User: The target is WD repeat and FYVE domain-containing protein 2 from Hemiptera.

Target sequence: MAAQIKPGPSSSNDKFNSSRKPVLLAKLEGCSDNVNKAIIIPETDGVISVSSDRSVRVWLKRDSGQYWPSICNYLPSPAVDLFYRPISRQLFVGQENGTISEFILEEDFNRMEPVGDILAHYGRITGMIWTEVAIDGTEEQWILSTSRDKRFQYHNAKNGNPIGPPFVCAAWCTSLEYPLN

Starting minibinder: MKLEIELEDGIKLDIDVDDDDDDDEAEVDAKLTSPDGETIPVKQKFDFSDGTNRYKLLFIGNYIIIFI

Folding the sequences together gives this model.
Amino acid sequence: MAAQIKPGPSSSNDKFNSSRKPVLLAKLEGCSDNVNKAIIIPETDGVISVSSDRSVRVWLKRDSGQYWPSICNYLPSPAVDLFYRPISRQLFVGQENGTISEFILEEDFNRMEPVGDILAHYGRITGMIWTEVAIDGTEEQWILSTSRDKRFQYHNAKNGNPIGPPFVCAAWCTSLEYPLN
Amino acid sequence: MKLEIELEDGIKLDIDVDDDDDDDEAEVDAKLTSPDGETIPVKQKFDFSDGTNRYKLLFIGNYIIIFI
């Protein structure tokens, strides 16, 4: 296989680089503590953010291009992670206290409806992974969560019930494999 | 390719987009520069919105930065 030949990056400014220059579109301000995660809502200009100020915010873009906070919802604990499903508009928010809160966003993103809480861990949520599993011909939707309590735990996404015992992080920190059903 | 943004008085965020691969997963490096000139790299993954829109999002401190 021949080596790839790429144009080297030019440290000289002999020509304009306007077609490749990043352009600032917006700076969203308003959180009173760190933003721990933010995403662009797929197929929209909207943004969802979670913050150590305990907020879950949805920012929408006006026709002028200016963003504004359409939703600001506060949780009992710092919000540290989020996972959003565009098809169903389900939003899962992981918290410092180990709770995962679920919301449904309305189609206009002007309101979020609380669905419920999963008391998943005893410490800060560090990750959430969506998993779909086929059991006896039935598709189930599971959430795998990780935490500073050094545990991995599956929960049924529909009812919030734990699935099996938690896994201890030490066993997983030495392996690149995730647990399978 | 560089974008410099002043977050607060004397604190600057520099964003450098390396698009040598010519795909939507181009590498994006960012660093903060303090008022005394000390720089700190920003180590977080950038979220590319939907694969059809090249908006990129960075969250740092209390701010969310959207750029293209």
């Amino acid at each position: 296989m021949a080596a790839q030949i790429k144009p080297g990056p030019s440290s000289s400014n002999d020509k304009f680089n306007s077609s490749r220059k990043p352009v600032l579109l917006a700076k969203l301000e308003g959180c009173s503590d760190n933003v721990n995660k933010a995403i662009i809502i797929p197929e929209t200009d909207g943004v969802i953010s979670v913050s150590s100020d305990r907020s879950v915010r949805v920012w929408l873009k006006r026709d002028s291009g200016q963003y504004w906070p359409s939703i600001c919802n506060y949780l009992p604990s710092p919000a540290v992670d989020l996972f959003y499903r565009p098809i169903s508009r389900q939003l899962f928010v992981g918290q410092e206290n180990g709770t995962i809160s679920e919301f449904i966003l309305e189609e206009d993103f002007n309101r979020m409806e609380p669905v419920g809480d999963i008391l998943a861990h005893y410490g800060r949520i560090t990750g959430m992974i969506w998993t779909e599993v086929a059991i006896d011909g039935t598709e189930e939707q599971w959430i795998l969560s990780t935490s500073r309590d050094k545990r991995f735990q599956y929960h049924n996404a529909k009812n919030g019930n734990p699935i099996g015992p938690p896994f201890v992080c030490a066993a997983w920190c030495t392996s690149l494999e995730y647990p399978l059903n | 390719m560089k974008l410099e943004i002043e977050l607060e008085d004397g604190i600057k965020l520099d964003i450098d987009v390396d698009d040598d691969d010519d795909d939507d997963e181009a590498e994006v490096d960012a660093k903060l520069t303090s008022p005394d000139g000390e720089t700190i790299p920003v180590k977080q993954k950038f979220d590319f919105s939907d694969g059809t829109n090249r908006y990129k999002l960075l969250f740092i401190g209390n701010y969310i930065i959207i750029f293209i």

All structures and binding outcomes here are computed, not measured.

What do the binder mutations Met1Glu and Ile68Glu do in the first round?

Advisor: They are predicted to leave binding about unchanged, so the starting design remains the template. Glu1 stays against the target's Arg20 and Lys21 but loses Pro22. Glu68 keeps the backbone hydrogen bond to target Val23, which needs no particular side chain.

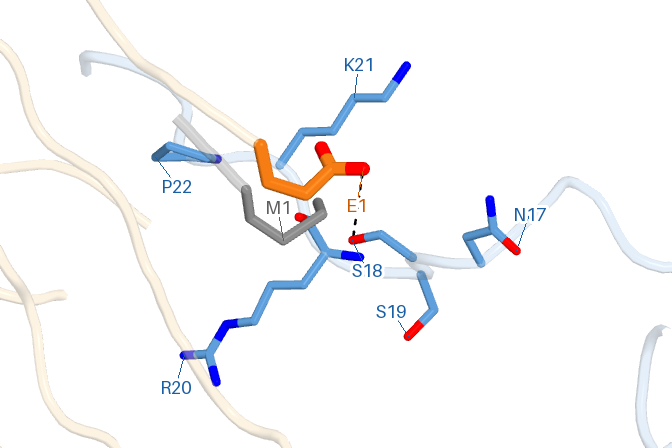
Met1Glu near target Arg20, Lys21 and Pro22, with the old side chain gray, the new one orange and target residues blue. The close-ups each come from a single predicted structure, whose polar contacts are dashed; only those that persist from model to model count as bonds in the text.

User: What about Phe59Arg with Asn62Pro?

Advisor: Expected affinity holds level, and neither is kept. Arg59 covers the same target stretch as phenylalanine, Val35 to Ala38, adding hydrogen bonds to its backbone. Pro62 gives up asparagine's hydrogen bonds to target Cys31 and Asn34, and the binder shifts. Gains and losses may cancel.

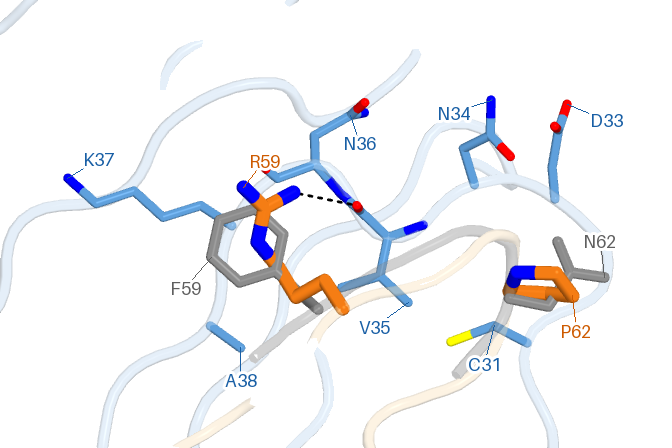
Phe59Arg and Asn62Pro beside target Cys31 and Asp33 through Ala38.

User: And Ile5Leu, Ser34Arg and Ile68Arg?

Advisor: This combination is predicted to boost binding and becomes the template. Leu5 and Arg68 preserve the contacts with target Leu24, Val23 and Leu25, while position 34 still has no steady partner. The binder resettles, bringing its Leu7 against target Lys27 and its Tyr55 against Ile40. That may help, but no single mutation can be credited.

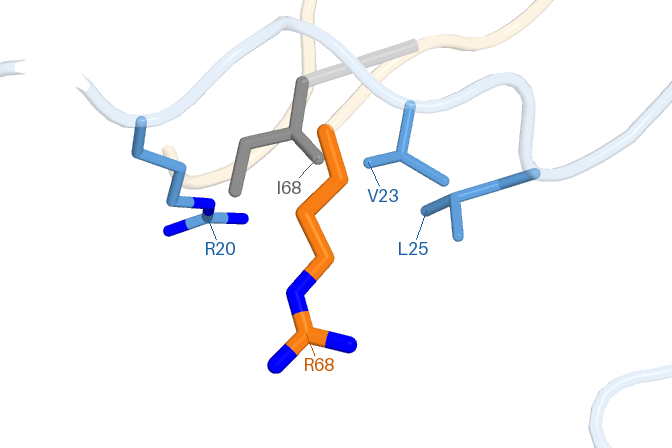
Ile68Arg beside target Arg20, Val23 and Leu25.

User: How do Met1Phe, Tyr63Lys and Arg68Met fare?

Advisor: They are expected to reduce affinity sharply and are dropped. The template residues meet the target's Pro22, Glu29, and Val23 and Leu25, respectively. The variant cannot be placed reliably, so its contacts offer no explanation.

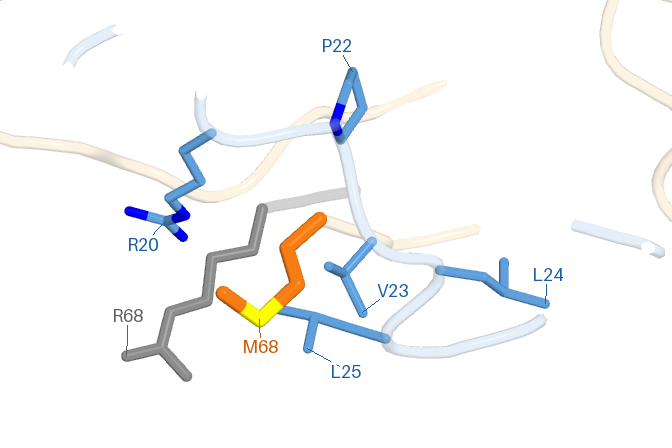
Arg68Met near target Val23 and Leu25, with the variant laid onto the template's pose.

User: What happens with Leu3Asp, Leu5Ala and Phe67Val?

Advisor: Predicted binding diminishes greatly, so the template stays. In it, Leu5 and Phe67 cover target Leu24, and Phe67 also meets Val23. Shrinking both could expose this greasy patch, while aspartate puts a charge into the binder's first strand. These are inferences, since no dependable complex emerges.

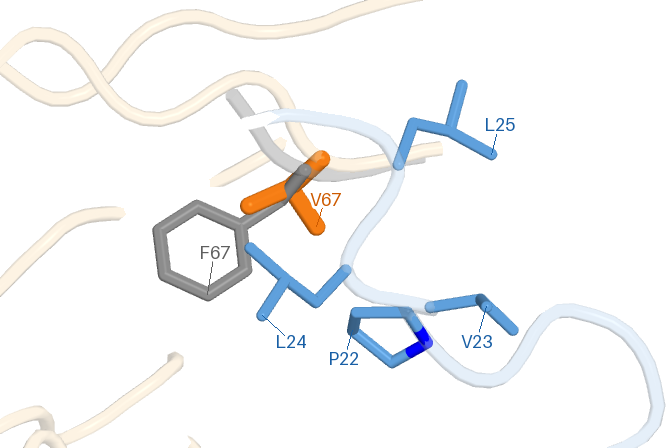
Phe67Val beside target Pro22 through Leu25.

User: What about Glu8Leu, Phe59Ser and Arg68Asn?

Advisor: The set is expected to reduce affinity and is not kept. Leu8 removes a like-charge pairing with target Glu29 but only grazes Lys27, and Asn68 retains the earlier contacts. Ser59 reaches just Val35 of the target's Val35 to Ala38 stretch, so lost coverage is a plausible cause.

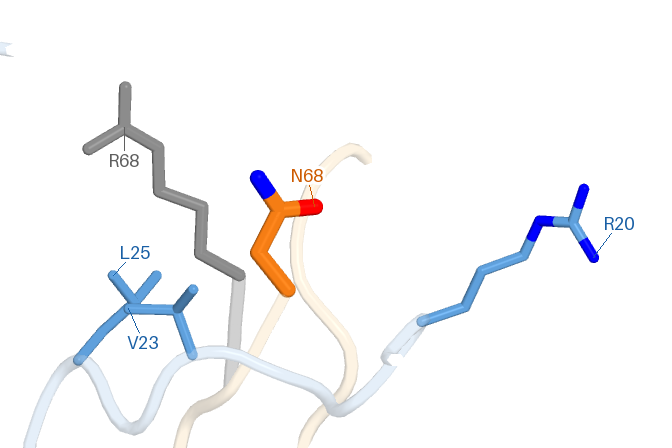
Arg68Asn beside target Arg20, Val23 and Leu25.

User: And Gly61Gln, Ile65Leu and Phe67Met?

Advisor: A large drop in binding is predicted, and they are discarded. In the template, Gly61 forms a backbone hydrogen bond with target Val35, Ile65 rests on Lys27, and Phe67 covers Val23 and Leu24. Glutamine might strain the loop at 61, but the variant's placement is too uncertain to tell.

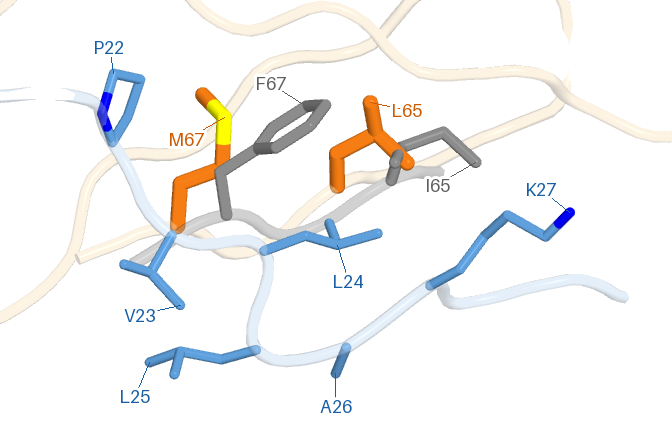
Phe67Met and Ile65Leu along target Pro22 through Lys27.

User: What do Glu8Asp, Arg54His and Arg68Tyr do?

Advisor: They are predicted to diminish binding, leaving the template in place. Asp8 gains a salt bridge with target Lys27 but remains near the negative Glu29, and Tyr68 keeps the earlier contacts. His54 loses arginine's salt bridge to target Asp45, and as the binder moves, its Tyr55 stops hydrogen bonding there too. Releasing Asp45 may outweigh the gain.

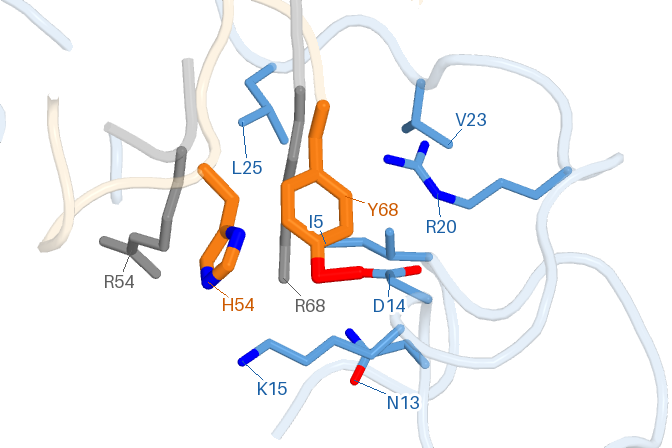
Arg68Tyr and Arg54His with target Asn13, Asp14, Arg20, Val23 and Leu25.

User: How about Leu3Val, Thr52Val and Ile65Val?

Advisor: Expected affinity falls steeply, and none is retained. Val3 and Val52 find new contacts with target Pro22 and Asn13, but the shorter Val65 leaves Lys27 and merely brushes Leu24 and Ala26. The binder shifts and its Phe67 loses target Leu24, suggesting a poorer fit along this strand.

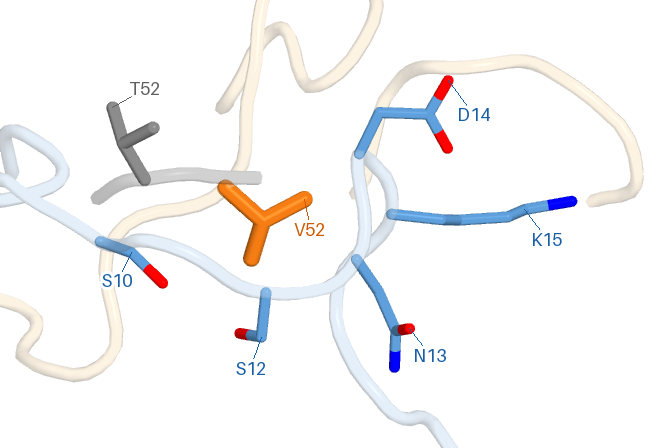
Thr52Val near target Ser12, Asn13 and Asp14, with the old binder laid onto the new pose.

User: What comes of Leu7Met, Glu8Lys and Tyr63Phe?

Advisor: Together they are expected to enhance affinity, giving a new template. Met7 extends leucine's contact with target Lys27 to Glu29, while Phe63 lies against Glu29 as tyrosine does. Lys8 removes the like-charge pairing with that glutamate and hydrogen bonds to it through its own backbone. Relieved repulsion is plausible, though the mutations are not separated.

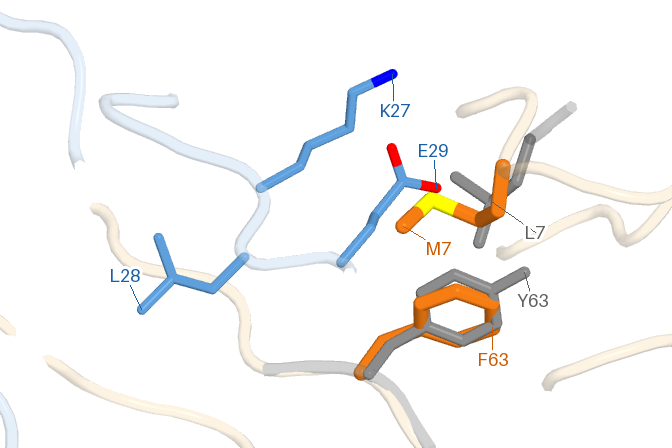
Tyr63Phe and Leu7Met beside target Lys27, Leu28 and Glu29.

User: And Glu6Trp with Gly61Ser?

Advisor: Little change in binding is predicted, so the template stands. Both positions keep their backbone hydrogen bonds, 6 to target Lys27 and 61 to Val35. Position 61 apparently has room for a small side chain.

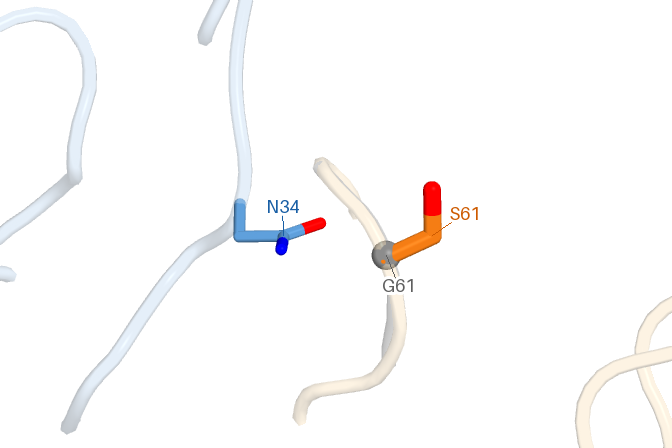
Gly61Ser beside target Asn34.

User: What about Asp21Gln, Asp50Val and Ile64Tyr?

Advisor: They are predicted to diminish binding severely and are set aside. Neither aspartate has a steady target contact in the template, whereas Ile64 nestles among target Leu28, Val35 and Ala38 and bonds to the Leu28 backbone. Tyrosine may be too bulky there, though no reliable pose confirms it.

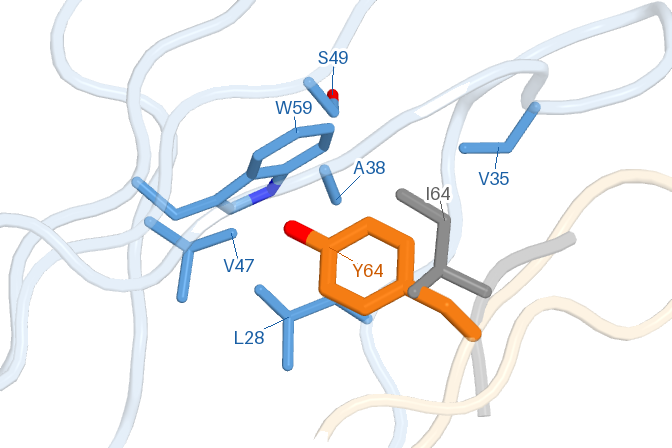
Ile64Tyr among target Leu28, Val35, Ala38, Val47 and Trp59.

User: How do Met1Trp and Gly61Met fare?

Advisor: Expected affinity is much reduced, so neither carries forward. The template's contacts with target Pro22 and Val35 cannot be followed in this poorly defined complex. With serine tolerated at 61 and glutamine also part of a large loss, longer side chains may not suit that loop. Trp1 could contribute too.

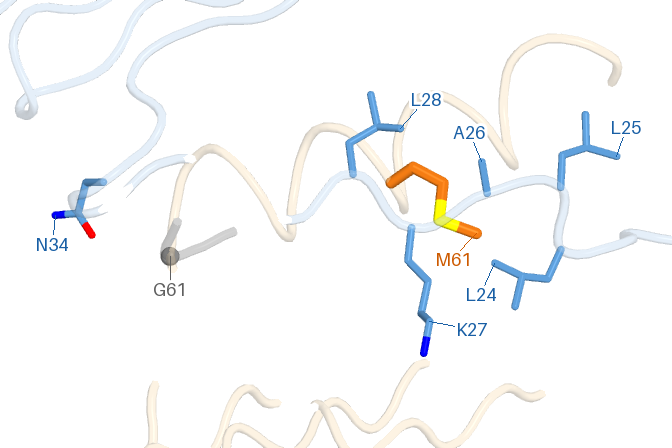
Gly61Met with target Leu24 through Leu28 and Asn34, the variant laid onto the template's pose.

User: And Leu5Phe, Tyr55His and Ile64Trp?

Advisor: These are predicted to diminish binding heavily and are not adopted. In the template, Leu5 meets target Leu24 and Lys27, while Tyr55 touches Leu25 and Ile40 and hydrogen bonds to Asp45 and Lys61. The variant has no trustworthy placement, but another large ring at 64 fits the idea of crowding near target Leu28.

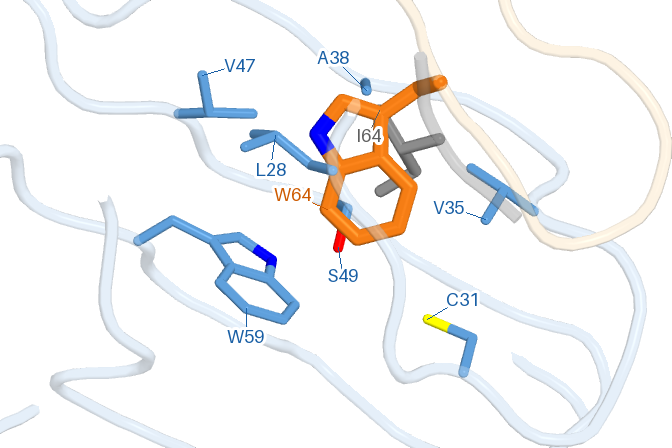
Ile64Trp among target Leu28, Val35, Ala38, Val47 and Trp59.

User: What do Phe48Tyr and Asn62Pro do?

Advisor: The pair is expected to enhance affinity and becomes the template. Where phenylalanine has no steady contact, Tyr48 lies against target Arg20 and hydrogen bonds to its backbone, presumably through the added hydroxyl. Pro62 stays against target Cys31 and Asp33 but loses the hydrogen bond to Cys31. Proline brings no net gain alongside Phe59Arg, so Tyr48 is the likelier contributor, though it is never tested alone.

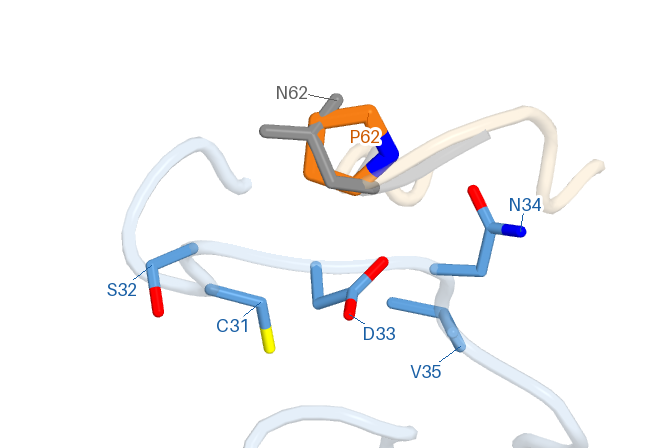
Asn62Pro beside target Cys31 through Val35.

User: What about Met7Leu, Gly61Pro and Arg68Ile?

Advisor: Predicted binding drops sharply, so the template is unchanged, and the complex is too uncertain to interpret. Leu7 and Ile68 both occur in earlier templates, which casts suspicion on Pro61. Proline restricts the backbone and lacks an amide hydrogen, so it could disrupt glycine's bond to target Val35.

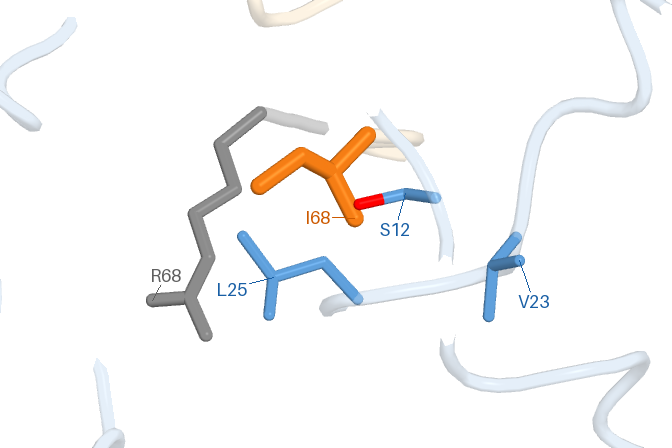
Arg68Ile with target Ser12, Val23 and Leu25.

User: And Leu57Val, Pro62Asp and Arg68Ala?

Advisor: They are expected to reduce affinity greatly and are left out. Val57 keeps target Ala38 to Ile40 but no longer reaches Val47. Asp62 retains proline's contacts while placing a negative charge by target Asp33, and Ala68 keeps the bond to Val23. The binder's first strand also loses some hold on target Lys27 and Glu29. Looser packing and repulsion may both count.

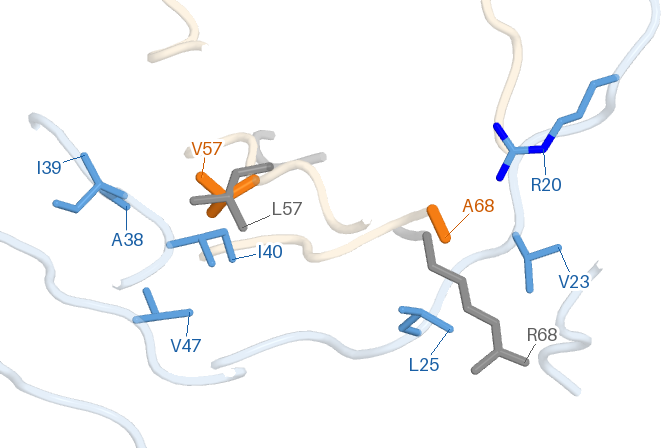
Leu57Val and Arg68Ala with target Val23, Leu25, Ala38 through Ile40, and Val47.

User: How do Met7Phe and Phe63Tyr fare?

Advisor: They are predicted to diminish binding markedly, and the template stays. Both retain their partners, target Lys27 and Glu29 for position 7 and Glu29 for 63. The binder shifts, however, loosening its Lys8 from target Glu29 and its Tyr48 from Arg20. Since Tyr63 appears in earlier templates, the rigid ring at 7 is the likelier cause.

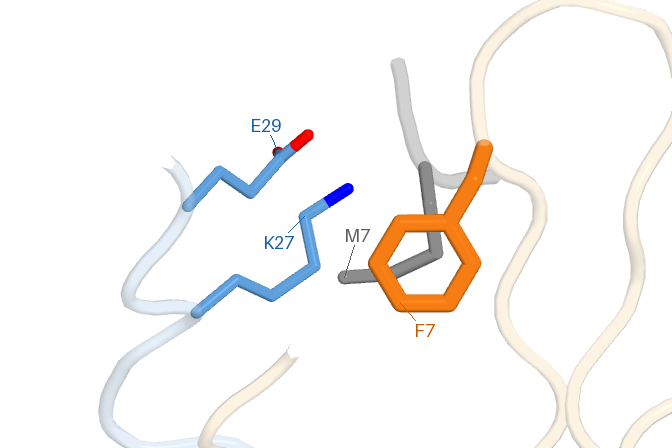
Met7Phe beside target Lys27 and Glu29.

User: Which design is best overall?

Advisor: The template carrying Ile5Leu, Leu7Met, Glu8Lys, Ser34Arg, Phe48Tyr, Asn62Pro, Tyr63Phe and Ile68Arg. It is predicted to bind far better than the start, with a confidently modelled interface.

Its sequence is: MKLELEMKDGIKLDIDVDDDDDDDEAEVDAKLTRPDGETIPVKQKFDYSDGTNRYKLLFIGPFIIIFR

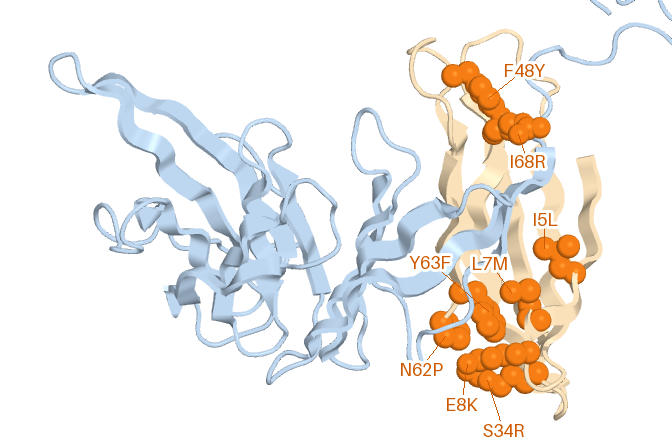
The whole final complex, with the target pale blue, the binder pale orange and side chains that differ from the start as orange spheres.

User: What does this target want from a binder?

Advisor: The predictions favor a strand that pairs with the target's Val23 to Leu28, using the backbone of binder positions 64, 66 and 68, with hydrophobic side chains along it. Ile64 fits among target Leu28, Val35 and Ala38, Ile65 meets Lys27, Ile66 covers Leu25 and Leu28, and Phe67 joins Leu5 over Leu24. Nearby, binder Leu57 reaches target Val47, and a large residue at 59 spans Val35 to Ala38.

Around this core, they favor glycine or serine at binder position 61, flexible Met7 and positive Lys8 by target Glu29, Tyr48 by target Arg20, and Arg54 and Tyr55 holding target Asp45.

They disfavor aromatic bulk at binder positions 7 and 64, long side chains or proline at 61, smaller residues at 57, 59, 65 and 67, and negative charge beside the target's Glu29 or Asp33. Because every round combines mutations, these preferences for individual positions remain inferences.